Side-chain swaps in a minibinder against a sulfur carrier protein

The target is the sulfur carrier subunit of molybdopterin synthase from Candidatus Schekmanbacteria, or possibly one domain of it. The site lies mainly on its beta strands and the adjoining loops, where a hydrophobic patch is bordered by polar and charged side chains.

Target sequence: MKVQVHLFANLVKYAPEGRNPFSVKLKPGACVKDLIRHLGIPPEQGKIILVNGRHSNEDTALSEGDEVVFMTLVEGG

Starting minibinder, 79 residues: PESQAFLRFLLALENPEERRRAEAALRRHLREARRRGDRPFLREQLSIAEEFRAGFAGMSPEIAAAFQRVIRVARRLLQ

Structure prediction before any mutation:
């Protein structure tokens, strides 16, 4: 399945070949955590996760055509 | 898809004309959500807008103002 990924703030540095947004091909049944690992984003990196415009988390299952957004958390916001 | 209006606003931030258009669309969706009584959607959109506003370092005055307008609208609709 393919998902569209948008990176913001300090996470832009993880965009493959500097492309942002970009598509990622994942195995059926993959979740956001699998996508984070694919991109090389450290799991301890504080981040905001949106799937299709709604707050989500690393355990959220992904589907074909999903739009996923990651942005760095800023403490004290 | 109203839930993606905030993403469209984020993608339009660097072009003033597209930013104004996307902001207007986002504000329209917020008002429509208020009319149908979808307060959970409004609270979520407000939370997202506040989080992204805080996360953008070096935000230009024009972009910061656009975020503030969206935040003020969402807060007012939730009163």
């Amino acid at each position: 399945m393919k998902v569209q990924v948008h990176l913001f703030a300090n996470l832009v540095k993880y965009a493959p070949e500097g492309r942002n947004p970009f598509s990622v091909k994942l195995k059926p049944g993959a979740c956001v955590k699998d996508l984070i690992r694919h991109l090389g984003i450290p799991p301890e990196q504080g981040k905001i996760i949106l799937v299709n415009g709604r707050h989500s988390n690393e355990d959220t299952a992904l589907s074909e055509g999903d739009e996923v957004v990651f942005m760095t958390l800023v403490e004290g916001g | 898809p109203e839930s993606q209006a905030f993403l469209r606003f984020l993608l339009a931030l660097e072009n003033p004309e597209e930013r104004r258009r996307a902001e207007a669309a986002l504000r329209r969706h917020l008002r429509e959500a208020r009319r149908r009584g979808d307060r959970p959607f409004l609270r979520e959109q407000l939370s997202i807008a506040e989080e992204f506003r805080a996360g953008f370092a070096g935000m230009s005055p024009e972009i910061a103002a656009a975020f503030q307008r969206v935040i003020r609208v969402a807060r007012r609709l939730l009163q």

The binder initially meets the target through helices 1 and 3. They cover the patch formed by target Phe8, Leu50, Val69 and Met71, with helix 1 reaching target His6 and Glu67, and helix 3 reaching target Arg54 and His55. Each design is made from, and compared with, the best one so far, called the working design. All structures, and all gains, losses and neutral effects described here, are computational estimates rather than measurements.

The first design makes the swap F56Y in helix 3, where binder Phe56 rests against target Phe8. The swap is predicted to be neutral, and the starting sequence remains the working design. Tyr56 keeps the ring contact and adds a hydrogen bond to the backbone of target Ala9. Nearby, binder Leu13 and Met59 gain contacts while binder Phe52 loses target Val69, so the changes may roughly cancel.

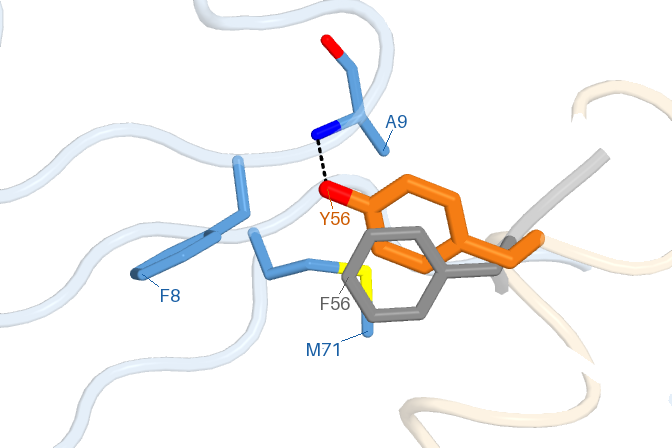
F56Y beside target Phe8, Ala9 and Met71, with the old side chain in gray, the new one in orange and target residues in blue. Only one of the repeated predictions is pictured each time, with dashes for its possible hydrogen bonds; the discussion ignores those that don't recur across predictions.

In helix 1, R8V replaces an arginine that forms a salt bridge with target Glu67. Predicted affinity is far lower, and the swap is dropped. The model cannot place this binder reliably, so the cause is uncertain. Valine cannot pair with a carboxylate, and its beta-branched shape may also weaken the helix.

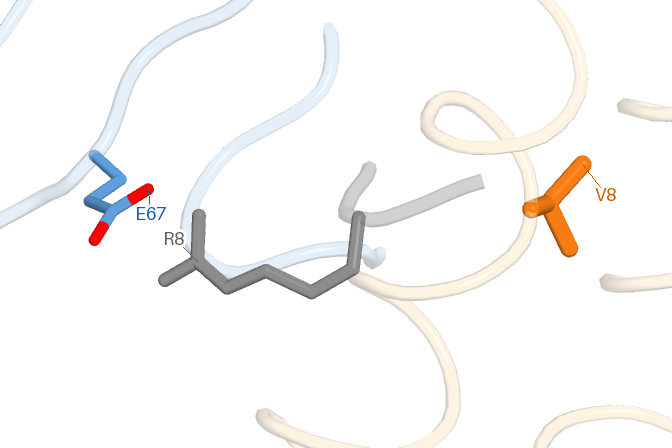
R8V laid onto the earlier pose, with target Glu67.

The next design combines E44K and F56H in helix 3. Binder Glu44 lies against target Arg54, forms a salt bridge with it and hydrogen-bonds to the backbone of target His55, while binder Phe56 touches target Phe8. The predicted effect is strongly negative, with no dependable binding geometry. Lysine would face a like charge and histidine would make a hydrophobic contact more polar, so either could be responsible.

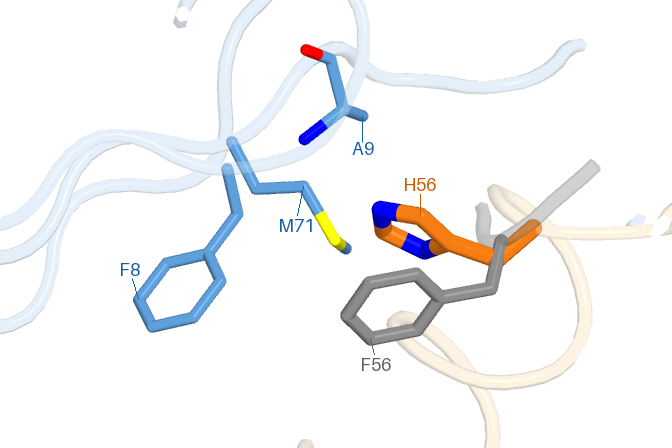
F56H superimposed on the earlier pose, near target Phe8, Ala9 and Met71.

E51P alters a helix 3 glutamate that contacts target Ile48 and hydrogen-bonds to target His55. This design is expected to be a weaker binder. Pro51 still touches target Ile48, and binder Phe6 now reaches target Leu50, but the hydrogen bond is gone. Proline also lacks the amide hydrogen that a helix normally uses, so backbone strain may add to the cost.

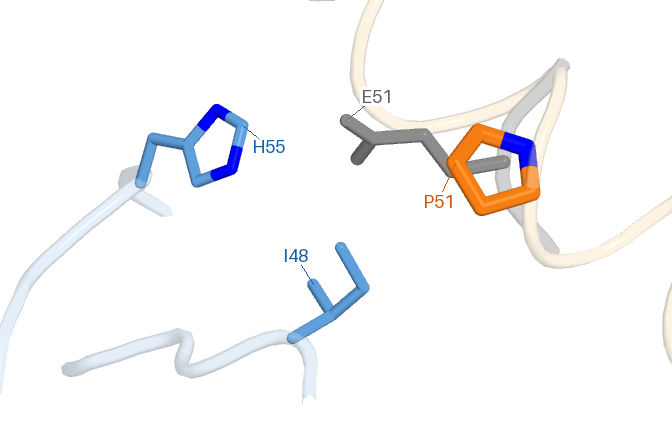
E51P with target Ile48 and His55.

Two helix 1 leucines change together in L7E and L11K. Binder Leu7 sits among target His6, Phe8, Glu67 and Val69, and binder Leu11 leans on the same histidine. The pair is predicted to diminish binding sharply, and no trustworthy pose emerges. A glutamate at position 7 would put charge on a hydrophobic surface next to another acid, a plausible penalty, although the lysine's share is unknown.

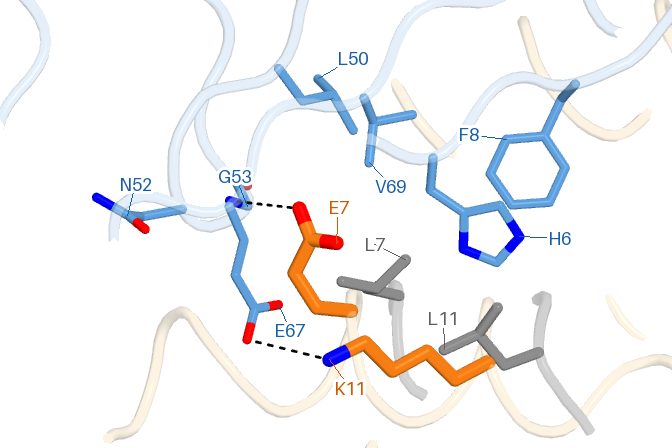
L7E and L11K with target residues including His6, Phe8, Glu67 and Val69.

Another design pairs Q4N with E44Q. Binder Gln4, in helix 1, only grazes target Asn52 and Glu67, whereas binder Glu44 engages target Arg54 and His55. The combination is predicted to be highly deleterious, and the binder's placement becomes uncertain. Glutamine keeps the shape of glutamate without its charge, making the lost salt bridge a likely cause, but this design cannot separate the two swaps.

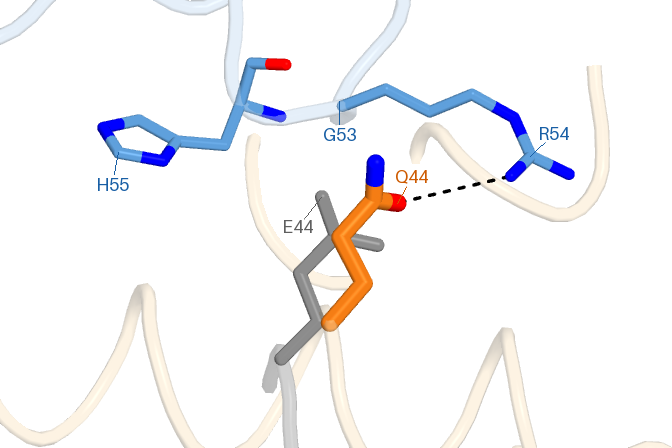
E44Q near target Gly53, Arg54 and His55.

S3T and E44H change the helix 1 serine that hydrogen-bonds to the backbone of target Asn52, along with the glutamate paired with target Arg54. Predicted affinity is much lower, so the working design is still the original. No reliable complex is available to inspect. A mostly uncharged histidine would be a poor partner for arginine, and the extra methyl of threonine might crowd the target backbone.

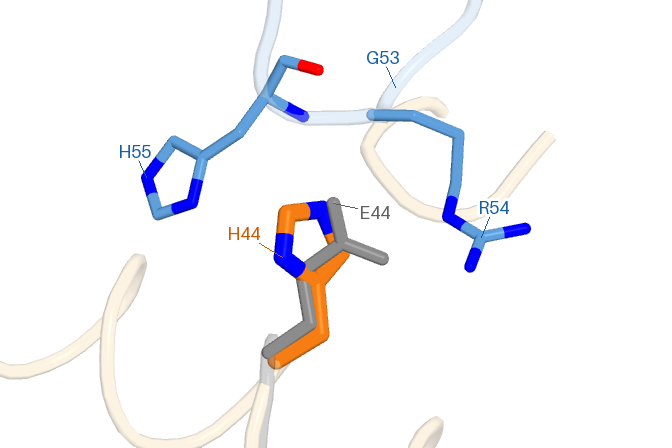
E44H laid onto the earlier pose, beside target Gly53, Arg54 and His55.

L7Y places an aromatic ring where the binder's leucine contacts target His6, Phe8, Glu67 and Val69. The predicted effect is negative. Tyr7 retains target Glu67 and Val69 but loses His6 and Phe8, suggesting that the longer, flat side chain fits this spot less well. Binder Leu10 gains target Val69 and binder Gln45 bonds to the backbone of target Gly53, without making up the difference.

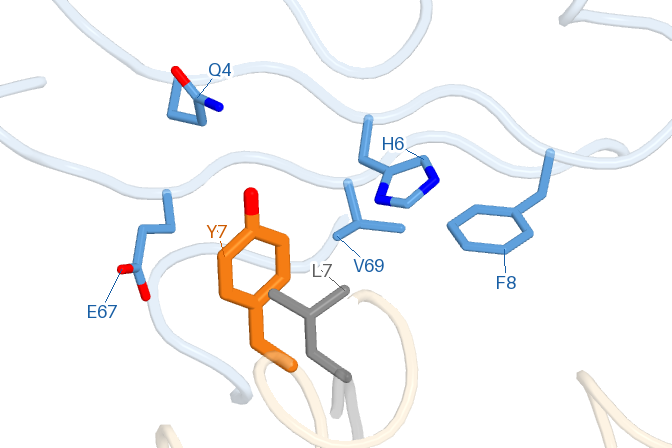
L7Y among target Gln4, His6, Phe8, Glu67 and Val69.

The following design joins S3G to F56Y, changing the serine bonded to the backbone of target Asn52 and the phenylalanine resting on target Phe8. Together they are predicted to boost binding, and both enter the working design. Gly3 only skims target Asn52, Gly53 and Arg54, and Tyr56 lightly meets target Phe8 and Ala9. Elsewhere, binder Phe41 settles against target Arg54 and binder Glu44 against target His55, while binder Leu7 and Phe52 lose target His6 and Val69, respectively. Since F56Y alone is neutral, removing the serine side chain may let the binder reseat itself, perhaps with help from the tyrosine.

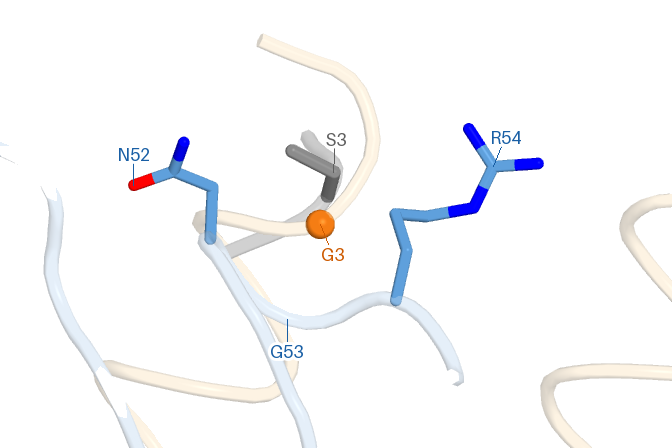
S3G with target Asn52, Gly53 and Arg54.

E44Q is now made alone, at the glutamate that lies against target Arg54 and His55, pairing with the former and bonding to the backbone of the latter. The result is expected to be a far weaker binder and is set aside. Gln44 keeps no stable contact, and binder Phe41 also leaves target Arg54. Because the side chain hardly changes in size, the negative charge appears to matter, consistent with the earlier paired swaps at this position.

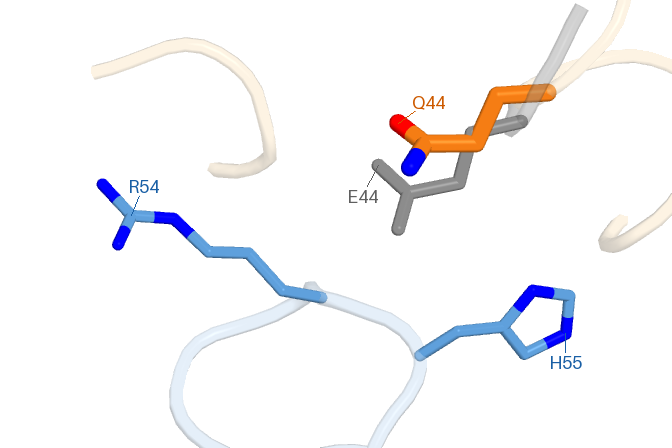
E44Q beside target Arg54 and His55.

L10V and G55A shorten a helix 1 leucine that now touches target Val69 and add a methyl to a helix 3 glycine in faint contact with target Ala9, Met71 and Val74. Predicted affinity is about the same, and neither swap is kept. Val10 contacts target Phe8, Ala55 meets target Met71, and binder Phe6 reaches target Leu50. Both modest nonpolar changes may be tolerated, or one may offset the other.

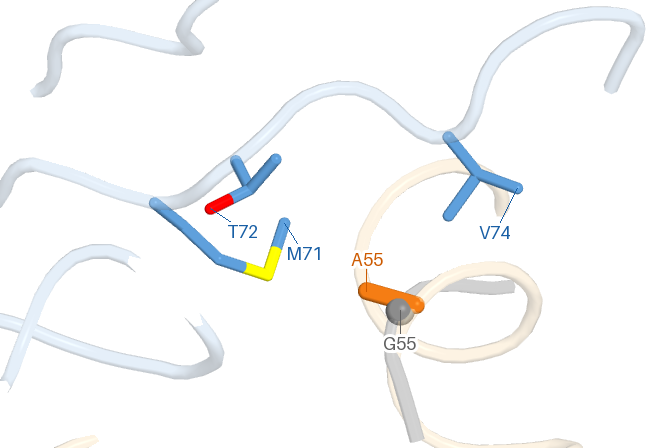
G55A near target Met71, Thr72 and Val74.

F41R exchanges the helix 3 phenylalanine lying against target Arg54 for arginine. This swap is predicted to be deleterious. Arg41 finds no lasting partner, and binder Glu44 loses its packing against target His55. An aromatic face can sit favorably against an arginine, whereas a second positive charge is probably repelled.

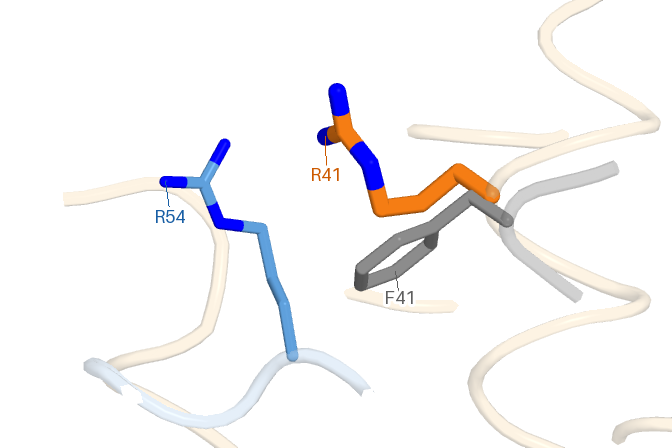
F41R with target Arg54.

In the binder's opening loop, E2Q removes the charge from a residue that only brushes target Arg54. The predicted effect is neutral, leaving the working design unchanged. Gln2 makes the same marginal contact, so a charge this loosely engaged with the arginine seems to contribute little.

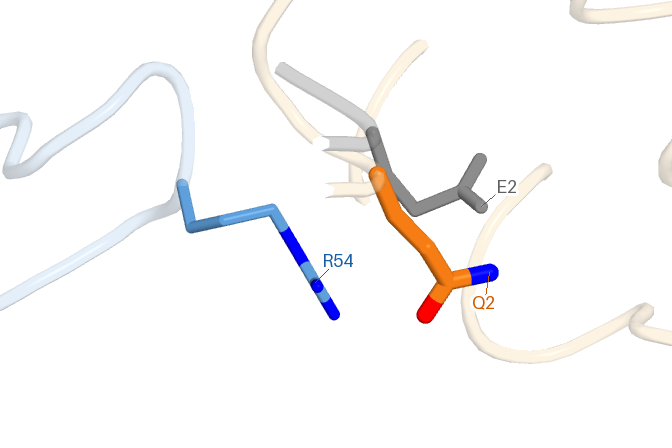
E2Q and target Arg54.

F6M changes a helix 1 phenylalanine that has no consistent contact with the target. Predicted affinity is higher, and Met6 is carried forward. The methionine makes only a glancing contact with target Gly53, which does not explain the gain. Its flexibility might help the helices settle.

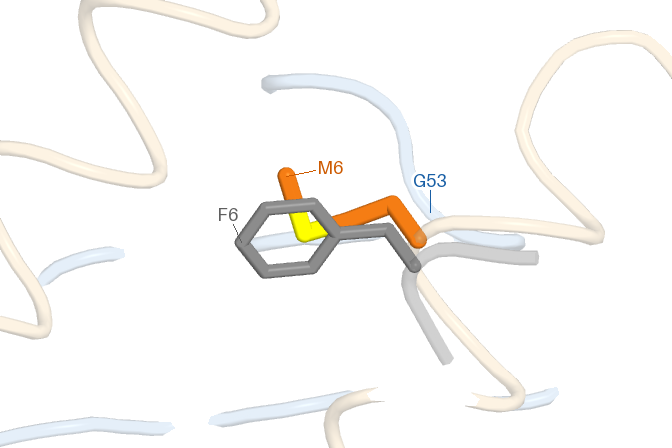
F6M near target Gly53.

F41W enlarges the binder ring that rests on target Arg54. The swap is predicted to diminish binding greatly and is discarded. Trp41 still contacts the arginine, but binder Gln45 loses its hydrogen bond to the backbone of target Gly53. The bulkier ring may displace this part of helix 3, implying that size matters here as well as chemistry.

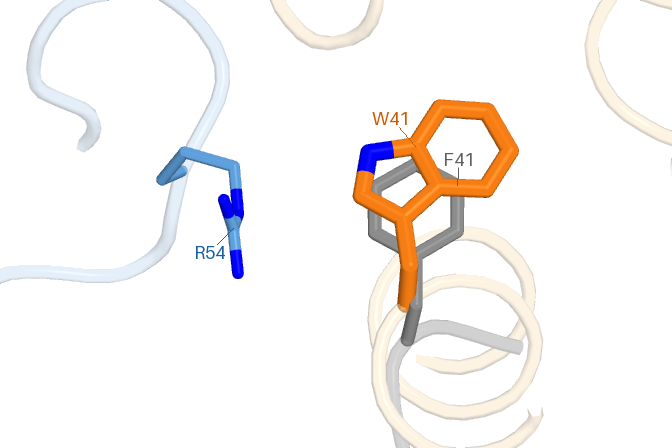
F41W beside target Arg54.

L7W and A54P affect both contact helices, where binder Leu7 currently touches target Glu67 and binder Ala54 touches target Gly77. The predicted effect is severely negative, and the model finds no convincing arrangement of the complex. Tryptophan may be too large, in line with the tyrosine result at position 7, and proline may distort helix 3. Their contributions cannot be told apart.

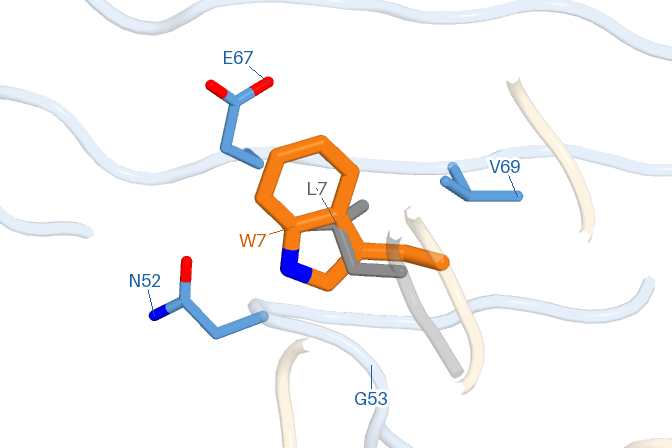
L7W overlaid on the earlier pose, with target Asn52, Gly53, Glu67 and Val69.

F52H alters the helix 3 ring seated among target Phe8, Leu50 and Met71. A much weaker binder is expected from this single swap, and its position on the target is unresolved. The phenylalanine covers the middle of the hydrophobic patch, where a smaller, polar histidine would probably give up water without finding good hydrogen-bond partners.

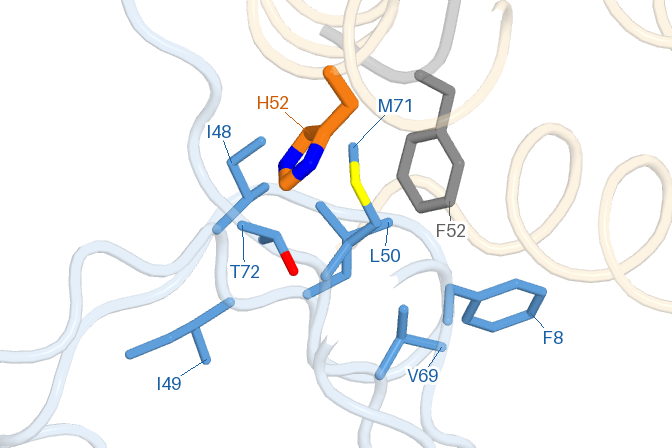
F52H laid onto the earlier pose, among target residues including Phe8, Leu50, Val69 and Met71.

L11R puts arginine in place of the helix 1 leucine that leans on target His6. It is predicted to be beneficial and joins the working design. Arg11 preserves the histidine contact and adds a salt bridge to target Glu67, while binder Leu7 gains target Asn52 and Gly53. Arginine likely suits this edge because its long stem packs as leucine does while its tip reaches the acid. The earlier lysine here came with L7E, so it says little about positive charge alone.

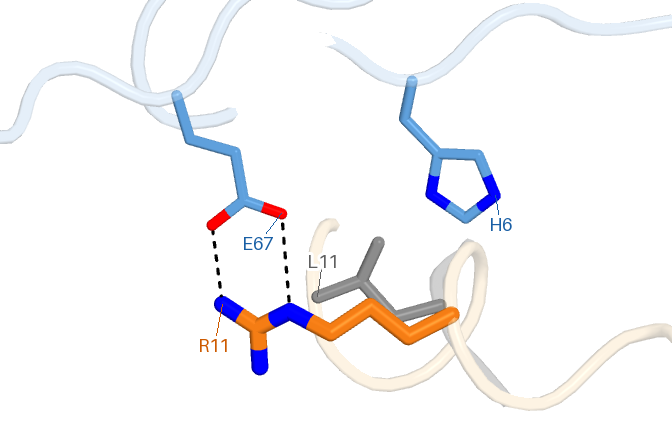
L11R with target His6 and Glu67.

L10V and F41E change the binder leucine that now covers target Phe8 and Val69 and the phenylalanine against target Arg54. Predicted affinity is lower, and the pair is not retained. Val10 keeps only target Phe8. Glu41 forms a salt bridge with target Arg54, but binder Glu44 loses its own, and binder Gln45 loses its bond to target Gly53, despite added contacts at target His55. The two acids may compete for one arginine, though the shorter valine could also contribute.

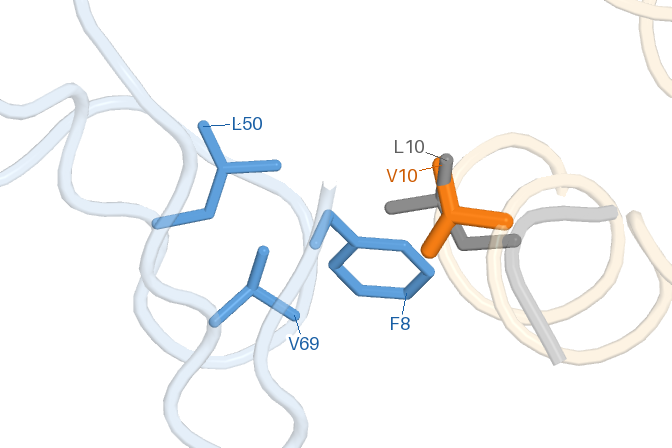
L10V near target Phe8, Leu50 and Val69.

The best design overall carries S3G, F6M, L11R and F56Y. It is expected to be a far stronger binder than the starting design, and its interface is modelled with confidence.

Final sequence: PEGQAMLRFLRALENPEERRRAEAALRRHLREARRRGDRPFLREQLSIAEEFRAGYAGMSPEIAAAFQRVIRVARRLLQ

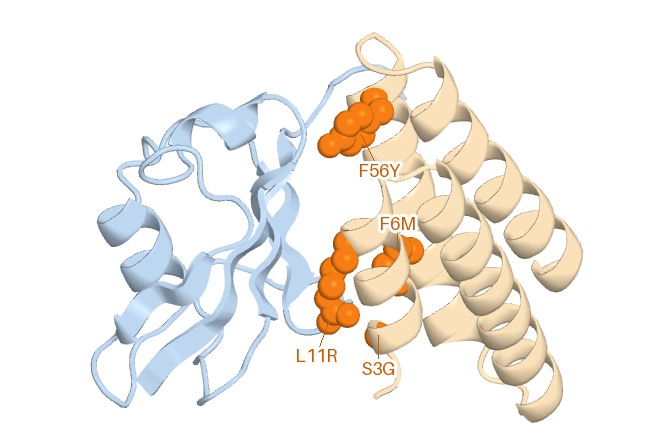
The final complex, with the target in pale blue, the binder in pale orange and side chains that differ from the start as orange spheres.

The predictions favor a binder that covers the hydrophobic patch with nonpolar side chains and matches the charges on either side. Binder Phe52 belongs at the center, against target Phe8, Leu50 and Met71, supported by binder Leu7, Leu10, Leu13 and Ile48 and by tyrosine or phenylalanine at position 56. On one flank, target Arg54 and His55 favor glutamate at binder position 44 and phenylalanine at 41, with binder Gln45 and Glu51 hydrogen-bonding to target Gly53 and His55. On the other, near target Glu67, arginine is favored at binder position 11 and worth keeping at 8, although Arg8 makes no salt bridge in the final model. Glycine at binder position 3, tested alongside Tyr56, and methionine at 6 are favored despite little direct contact.

The same predictions argue against removing the binder's charge at position 44, making position 52 polar, or placing a charge or a larger ring at 41. They also disfavor valine at 8, proline within helix 3, and bulky or acidic residues at 7, although some of that evidence comes from paired swaps.